The target is a GYD domain-containing protein from Bauldia sp.

Target sequence: MIFITQGRYTEHAMEGMLAKPEDRTPALNQLLERAGARLIDAYWTMGESDFLVIVEAENEHEWMKVLALTASTGGLCDLKTMVAISTADGKKAFEGAKALKESFHPAGED

Starting minibinder: GPEELRELAERLIEAFDELAEEDPDLAESLQSLRNFLRALVAAVEADPESEFTPEDLVEEAKEYVEALVFTGMGLSQEEAEAIVEVIEEVAS

Predicted structure:
């Protein structure tokens, strides 16, 4: 399943990042691999959120474990997660819905 | 068992305490890691049906170290690699 999570870093986390500047994507990738998930992409963002990550995980329970672990460090807040599907899978969903709609019998057809 | 899990956690905590004395820049991050291990053991001991093993503890400790790096909570990747090596030595 594909998950898109946005969130913010706490003030303490930002101070820590400023004190030791580095690309932290390798650490995120290692964490996700240990947890049986896959990093698709990660970004710094501006505005209401500080980061956005796109990941593949088995299910919502497995992804929630990673979110709980990372939040428990005290470095993250305001986490928001969406479940996503590819545009190709979106097409398949509409094909399935069309087939289901076509299988309906209008009132009075028996 | 629960006793083996607690003994491993105590050995890890002692090793982290020694490392924090050697490198004060890591002290806050290692305190967070020690607190994480204490909380994890307490949660396992509170659950009589837990099947959590010492090997699970090692893996959770490594995951938390990487989480500290990713979340900006006091570790660089290089420092995290050194801590993971200590975890592996204690657990071997």
């Amino acid at each position: 399943m594909i998950f898109i999570t946005q969130g913010r870093y706490t003030e303490h986390a930002m101070e820590g990042m400023l004190a030791k500047p580095e690309d932290r994507t390798p650490a995120l990738n290692q964490l996700l691999e240990r947890a049986g998930a896959r990093l698709i992409d990660a970004y710094w963002t501006m505005g209401e959120s500080d980061f956005l990550v796109i990941v593949e995980a088995e299910n919502e329970h497995e992804w929630m474990k990673v979110l709980a672990l990372t939040a428990s460090t005290g470095g993250l807040c305001d986490l928001k997660t969406m479940v996503a599907i590819s545009t190709a899978d979106g097409k398949k969903a509409f094909e399935g819905a069309k087939a289901l709609k076509e299988s309906f019998h209008p009132a009075g057809e028996d | 068992g629960p006793e083996e899990l607690r003994e491993l956690a105590e050995r890890l905590i002692e090793a982290f305490d020694e490392l924090a004395e050697e490198d004060p820049d890591l002290a806050e991050s290692l305190q967070s890691l020690r607190n994480f291990l204490r909380a994890l053991v307490a949660a396992v001991e509170a659950d009589p049906e837990s099947e959590f093993t010492p090997e699970d503890l090692v893996e959770e400790a490594k995951e938390y170290v990487e989480a500290l790096v990713f979340t900006g909570m006091g570790l660089s990747q290089e420092e995290a690699e050194a801590i993971v090596e200590v975890i592996e030595e204690v657990a071997s």

Every structure here is a computed model, and every verdict on binding comes from a prediction rather than a measurement.

The first round makes T71R, in the binder's third helix, and the variant ranks far below the starting design. The threonine rests against the target's T70 and L76 and hydrogen bonds to its T73. With arginine, the model cannot place the binder reliably. A long, charged side chain probably has no room in a site that suits a small hydroxyl-bearing one.

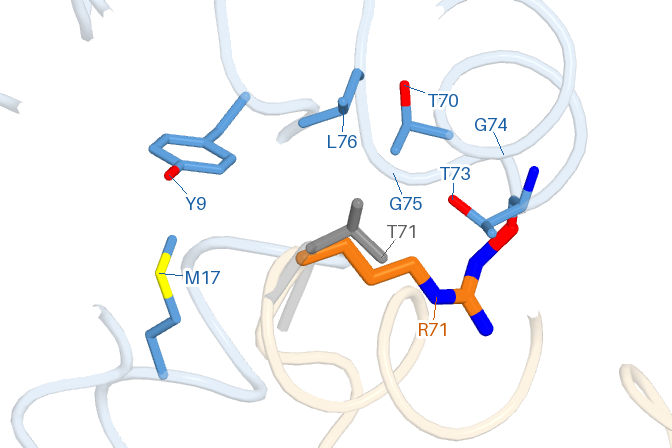
T71R near the target's T70, T73 and L76, with the old side chain in gray, the new one in orange and target residues in blue. Each close-up shows one of several predicted models, with close polar atoms joined by dashes; the text counts only contacts that most of the models share.

Next comes E63L, in the same helix, which leaves the ranking about where it was. Leucine lies against the target's L31 and R34 just as glutamate does, and the binder's F70 picks up a contact with the target's T70. The charge at position 63 seems dispensable, but removing it brings no clear gain, and the starting sequence remains the working design.

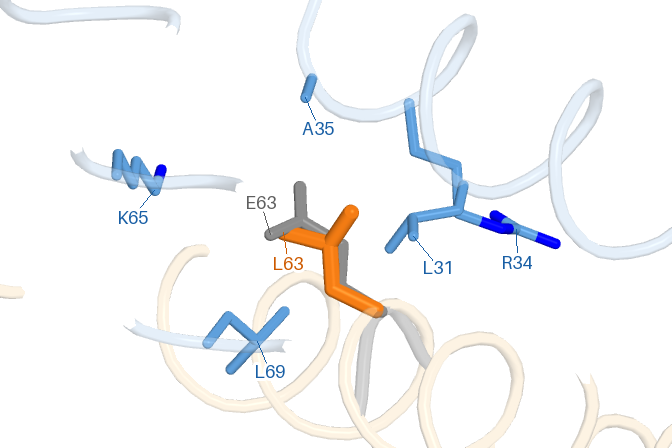
E63L beside the target's L31, R34 and A35.

Y64F and G72F are tried together, and predicted affinity decreases sharply. Phenylalanine at 64 keeps the tyrosine's contacts with the target's L69 and T73. G72, in the loop after the third helix, only grazes the target, whereas F72 presses against its Y9, A13, M17, R24 and W44. The ring may crowd the site or strain a loop that needs glycine's flexibility, although this round cannot separate the two mutations.

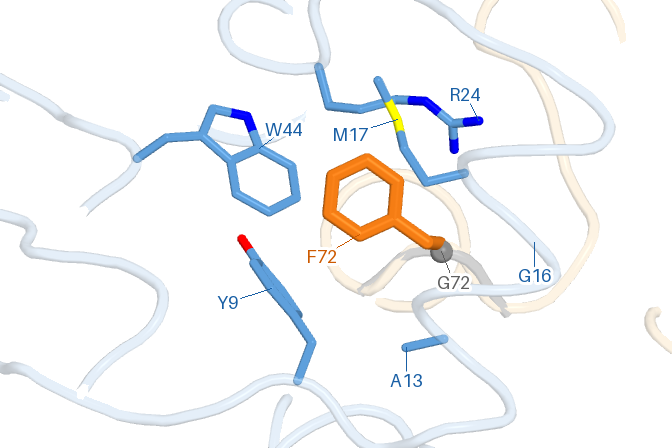
G72F among the target's Y9, A13, M17, R24 and W44.

With E28M, in the second helix, the design ranks lower. Glutamate hydrogen bonds to the target's H12, while methionine scarcely reaches it. The loss of that polar pairing is the likely cost.

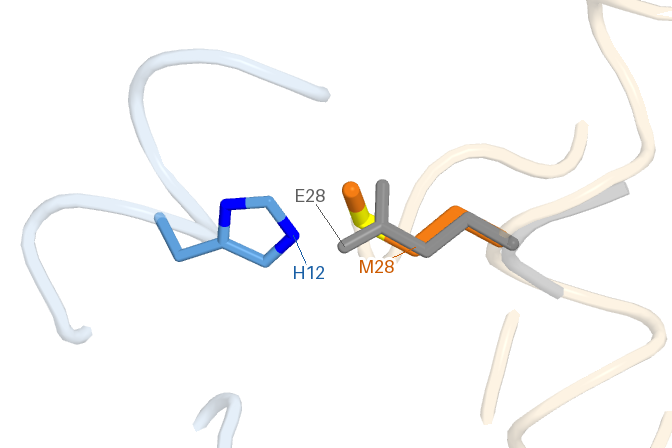
E28M next to the target's H12.

D25K, also in the second helix, decreases predicted affinity. The aspartate has only a glancing contact with the target's K20, and lysine makes no lasting contact at all. So small a change in contacts explains little, but replacing a negative charge with a positive one near K20 may be unfavorable.

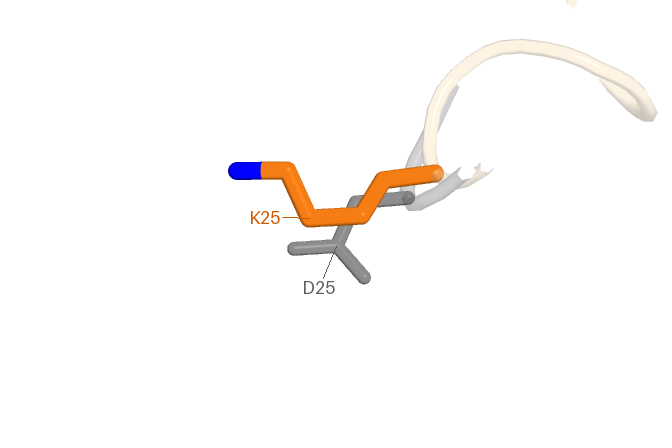
D25K, with no target residue close enough to be drawn.

G72Y, made on its own, ranks far lower. Glycine sits just within reach of the target's H12, A13, G16, M17 and R24, and with tyrosine there is no dependable model of the complex. An aromatic ring here is thus enough to cause a large drop, which suggests that G72F contributed to the earlier one.

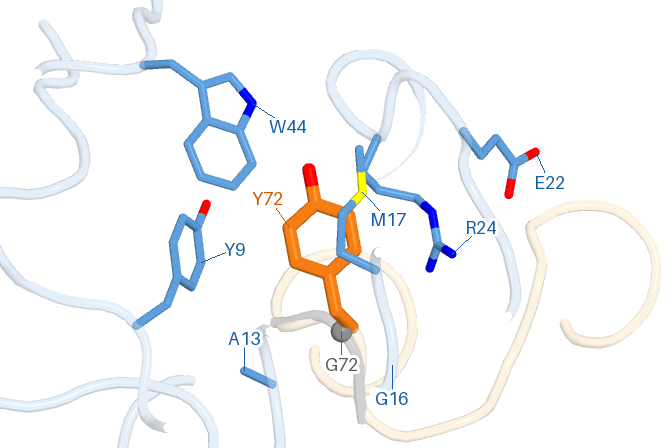
G72Y with the target's Y9, A13, M17, R24 and W44.

The following round pairs E63R with F70Y, both in the third helix, and the result ranks lower. Arginine retains the contacts with the target's L31 and R34 and adds a hydrogen bond to the R34 backbone. Tyrosine keeps the phenylalanine's contact with the target's L28 and also reaches its T70. A positive charge beside R34 or a hydroxyl in nonpolar surroundings could be responsible, but neither is tested alone.

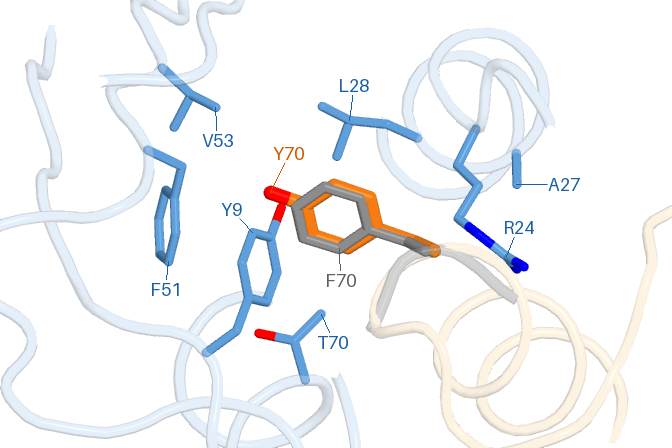
F70Y near the target's L28, F51, V53 and T70.

Predicted affinity decreases steeply with F70E. The phenylalanine ring leans on the target's L28, and the glutamate variant yields no trustworthy binding arrangement. Burying a carboxylate against a hydrophobic surface is costly, which plausibly accounts for the outcome.

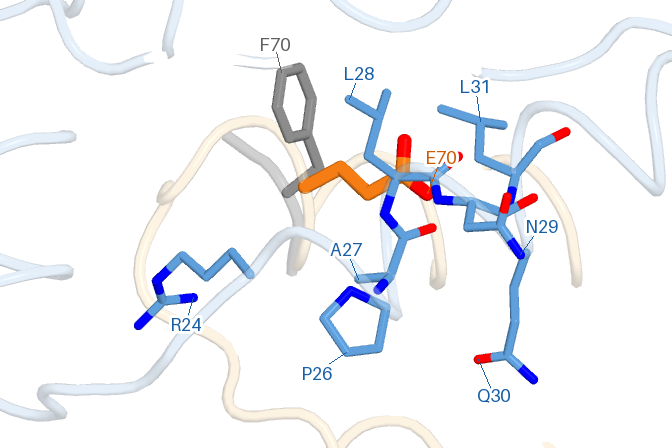
F70E laid onto the earlier design's pose, near the target's R24, A27, L28 and L31.

Q77F, in the fourth helix, ranks higher and becomes the working design. Glutamine touches the target's A27 and hydrogen bonds to its Q30. Phenylalanine gives up that bond but lies across P26, A27 and Q30, while the backbone hydrogen bond to the target's E22 survives. The binder's A67 loses contact with the target's L69. Covering the proline and alanine with a flat, nonpolar ring appears to outweigh these losses.

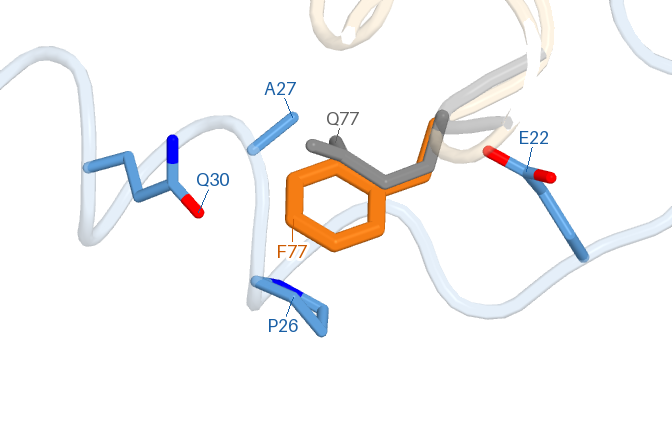
Q77F against the target's E22, P26, A27 and Q30.

On this background V69L, in the third helix, ranks much lower. Both residues touch the target's A27 and hydrogen bond through the backbone to its R24. Elsewhere, the binder's A67 regains the target's L69 and F77 loses Q30. The longer side chain may nudge its neighbors, though these shifts hardly explain so large a drop.

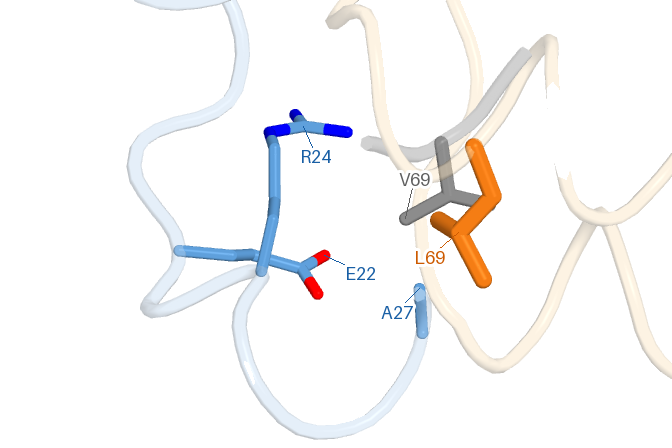
V69L near the target's E22, R24 and A27.

S76T, in the loop leading to the fourth helix, has no appreciable effect on predicted affinity. Serine only brushes the target's K20 and E22, and threonine's extra methyl group brings fuller contact with both. Nonpolar contact with these charged residues seems to be worth little, and serine stays.

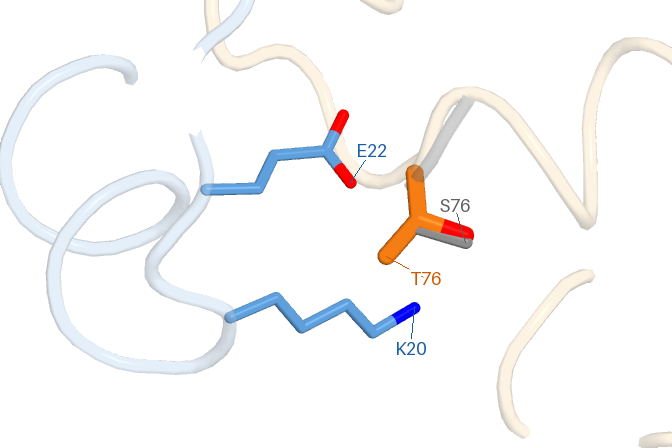
S76T beside the target's K20 and E22.

Predicted affinity increases with E63M, which joins Q77F in the working design. Glutamate lies on the target's L31 and R34, whereas methionine meets R34, A35 and L69. Since leucine made no difference earlier, before Q77F was present, hydrophobicity alone is probably not the reason. Methionine's slender, flexible chain may reach nonpolar surface that branched leucine cannot.

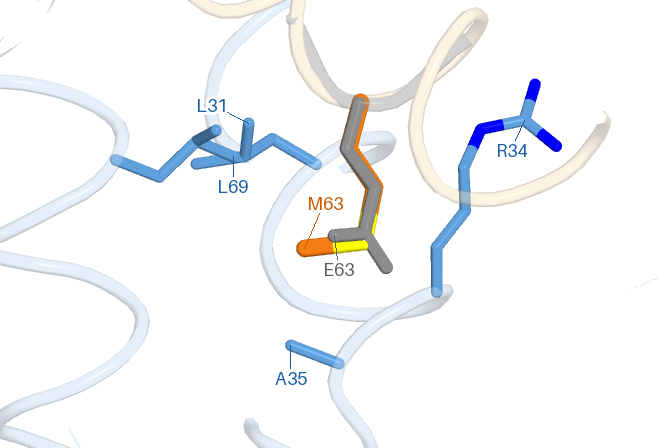
E63M among the target's L31, R34, A35 and L69.

S76N ranks about level with the working design. Asparagine settles against the target's K20, which serine merely skims along with E22, but forms no hydrogen bond to it. This position appears indifferent among the small polar residues tried, and the mutation is not kept.

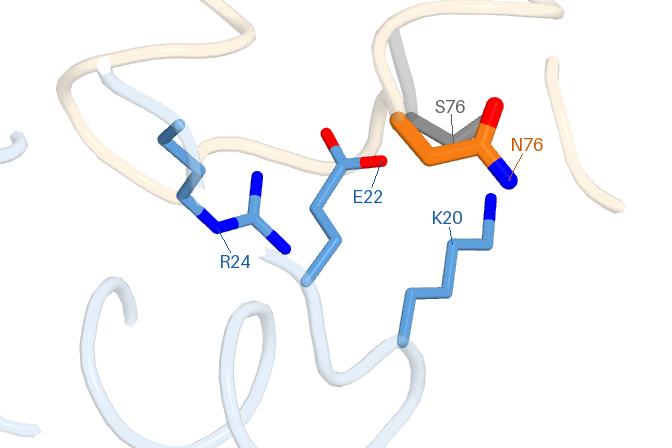
S76N near the target's K20, E22 and R24.

The ranking is also essentially unchanged by E81Q, in the fourth helix. In the working design the glutamate hydrogen bonds to the target's Q30, while glutamine has no persistent contact. That bond evidently contributes little, perhaps because water can satisfy both partners. Glutamate is retained.

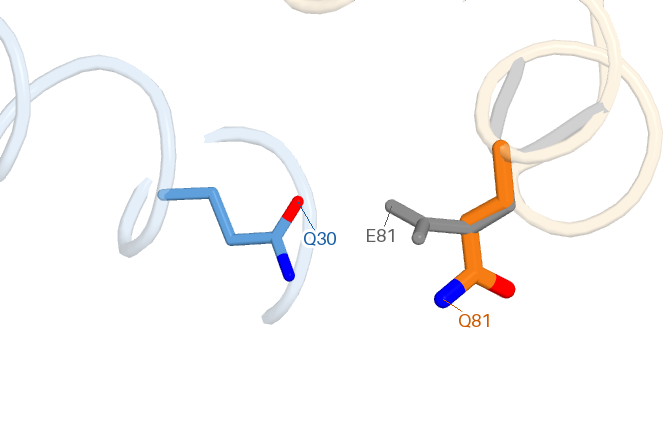
E81Q and the target's Q30.

E66R, in the third helix, decreases predicted affinity. At this stage the glutamate lies against the target's Q30, L31 and R34, with a hydrogen bond to the L31 backbone and a salt bridge to R34. Arginine still touches Q30 and L31 and hydrogen bonds to Q30, but it puts a positive charge close to R34, and the binder's K62 loses contact with that residue. Exchanging attraction for repulsion is a likely cause.

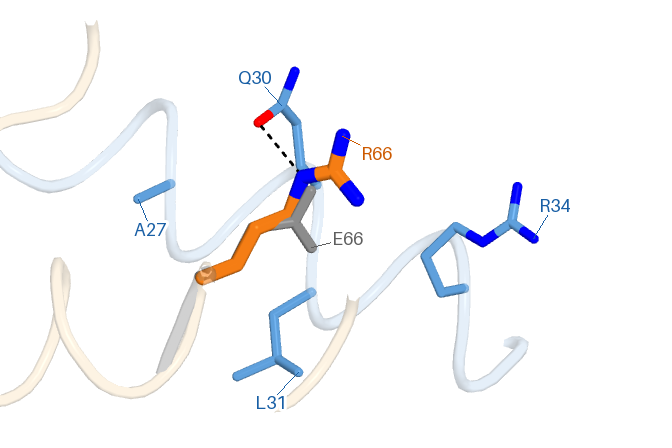
E66R near the target's A27, Q30, L31 and R34.

E66L and F70W are then made together; the variant ranks higher, and both enter the working design. Leucine gives up the glutamate's salt bridge and hydrogen bond and lies on the target's A27, Q30 and L31. Tryptophan keeps the phenylalanine's contact with the target's L28 and extends to its F51, T70 and L76, while the binder's M63 gains L31. Fuller coverage of this largely hydrophobic surface probably underlies the improvement, although the credit cannot be divided between the mutations. The salt bridge at 66 is dispensable in this combination, so the trouble with arginine may have been mainly its positive charge.

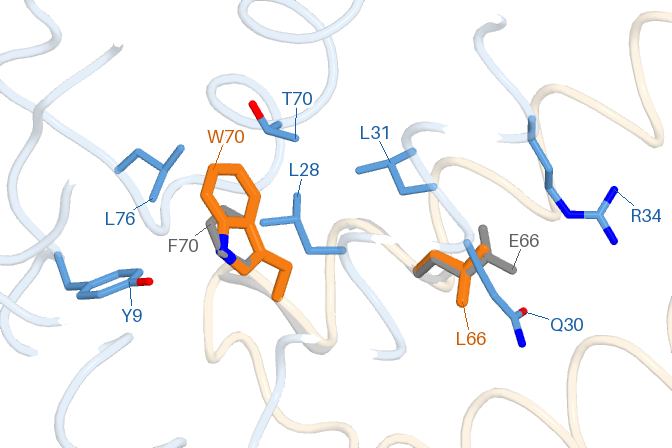
F70W and E66L with the target's L28, Q30, L31, T70 and L76.

M63Y ranks far below the new working design. Methionine now contacts the target's L31, R34 and A35; tyrosine keeps L31 and A35 and trades R34 for L69. That exchange alone says little about the size of the decline, but a broad, rigid ring may fit poorly where a flexible chain can adapt.

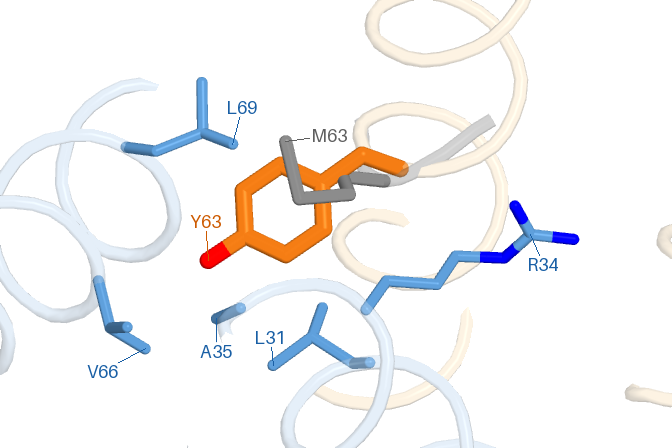
M63Y among the target's L31, R34, A35 and L69.

Predicted affinity holds steady with V86I, in the fourth helix. Neither valine nor isoleucine makes sustained contact with the target, so little change is expected from this conservative swap. Valine remains.

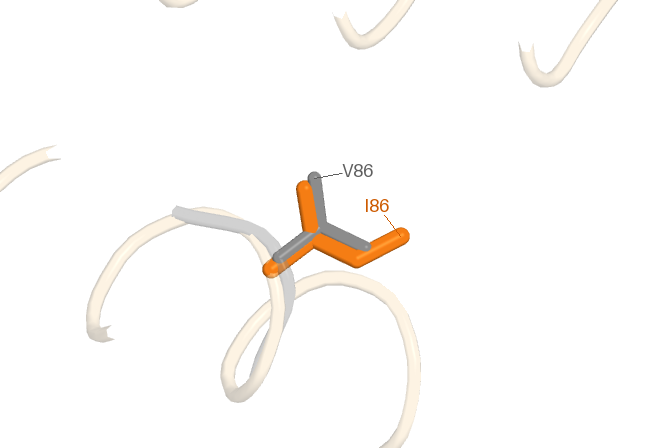
V86I, with no target residue near enough to be shown.

E81Q is tried again on the current background and ranks about the same as the working design. Here glutamate and glutamine alike only graze the target's Q30. The charge at this peripheral position again seems unimportant, and the mutation is left out.

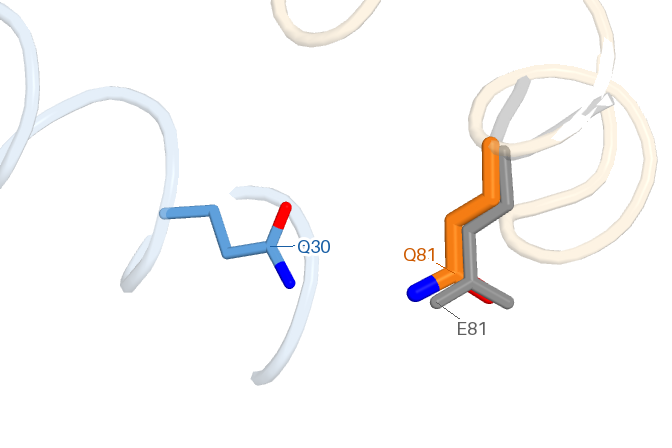
E81Q next to the target's Q30.

The best design overall carries E63M, E66L, F70W and Q77F. It ranks far higher than the start, and its interface is predicted with confidence.

Final sequence: GPEELRELAERLIEAFDELAEEDPDLAESLQSLRNFLRALVAAVEADPESEFTPEDLVEEAKMYVLALVWTGMGLSFEEAEAIVEVIEEVAS

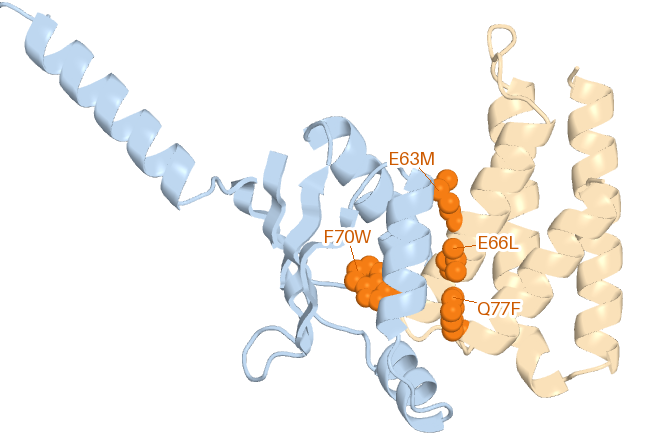
The whole final complex, with the target in pale blue, the binder in pale orange and the side chains that differ from the start as orange spheres.

For this target, the predictions favor a binder whose third helix and following loop carry most of the interface through well-fitted, mostly nonpolar side chains. They favor flexible methionine at 63 against the target's L31, R34 and A35, and leucine at 66 on A27, Q30 and L31 together with tryptophan at 70 reaching L28, F51, T70 and L76. In the fourth helix, phenylalanine at 77 suits the target's P26 and A27. Smaller residues are preferred at the positions that appear tight: valine at 69, threonine at 71 with its hydrogen bond to the target's T73, and glycine at 72. Glutamate at 28 is favored as a partner for the target's H12, and aspartate over lysine at 25.

The final model also keeps salt bridges from the binder's E59 and E79 to the target's R34 and K20, backbone hydrogen bonds to the target's K20, E22 and R24, and the binder's M73 against the target's H12, A13 and T73 to G75, though the importance of these contacts is untested. Binder positions 76, 81 and 86 tolerate the conservative changes tried. The predictions argue against aromatic rings at 63 or 72, longer side chains at 69 or 71, a negative charge at 70, and added positive charge near the target's R34.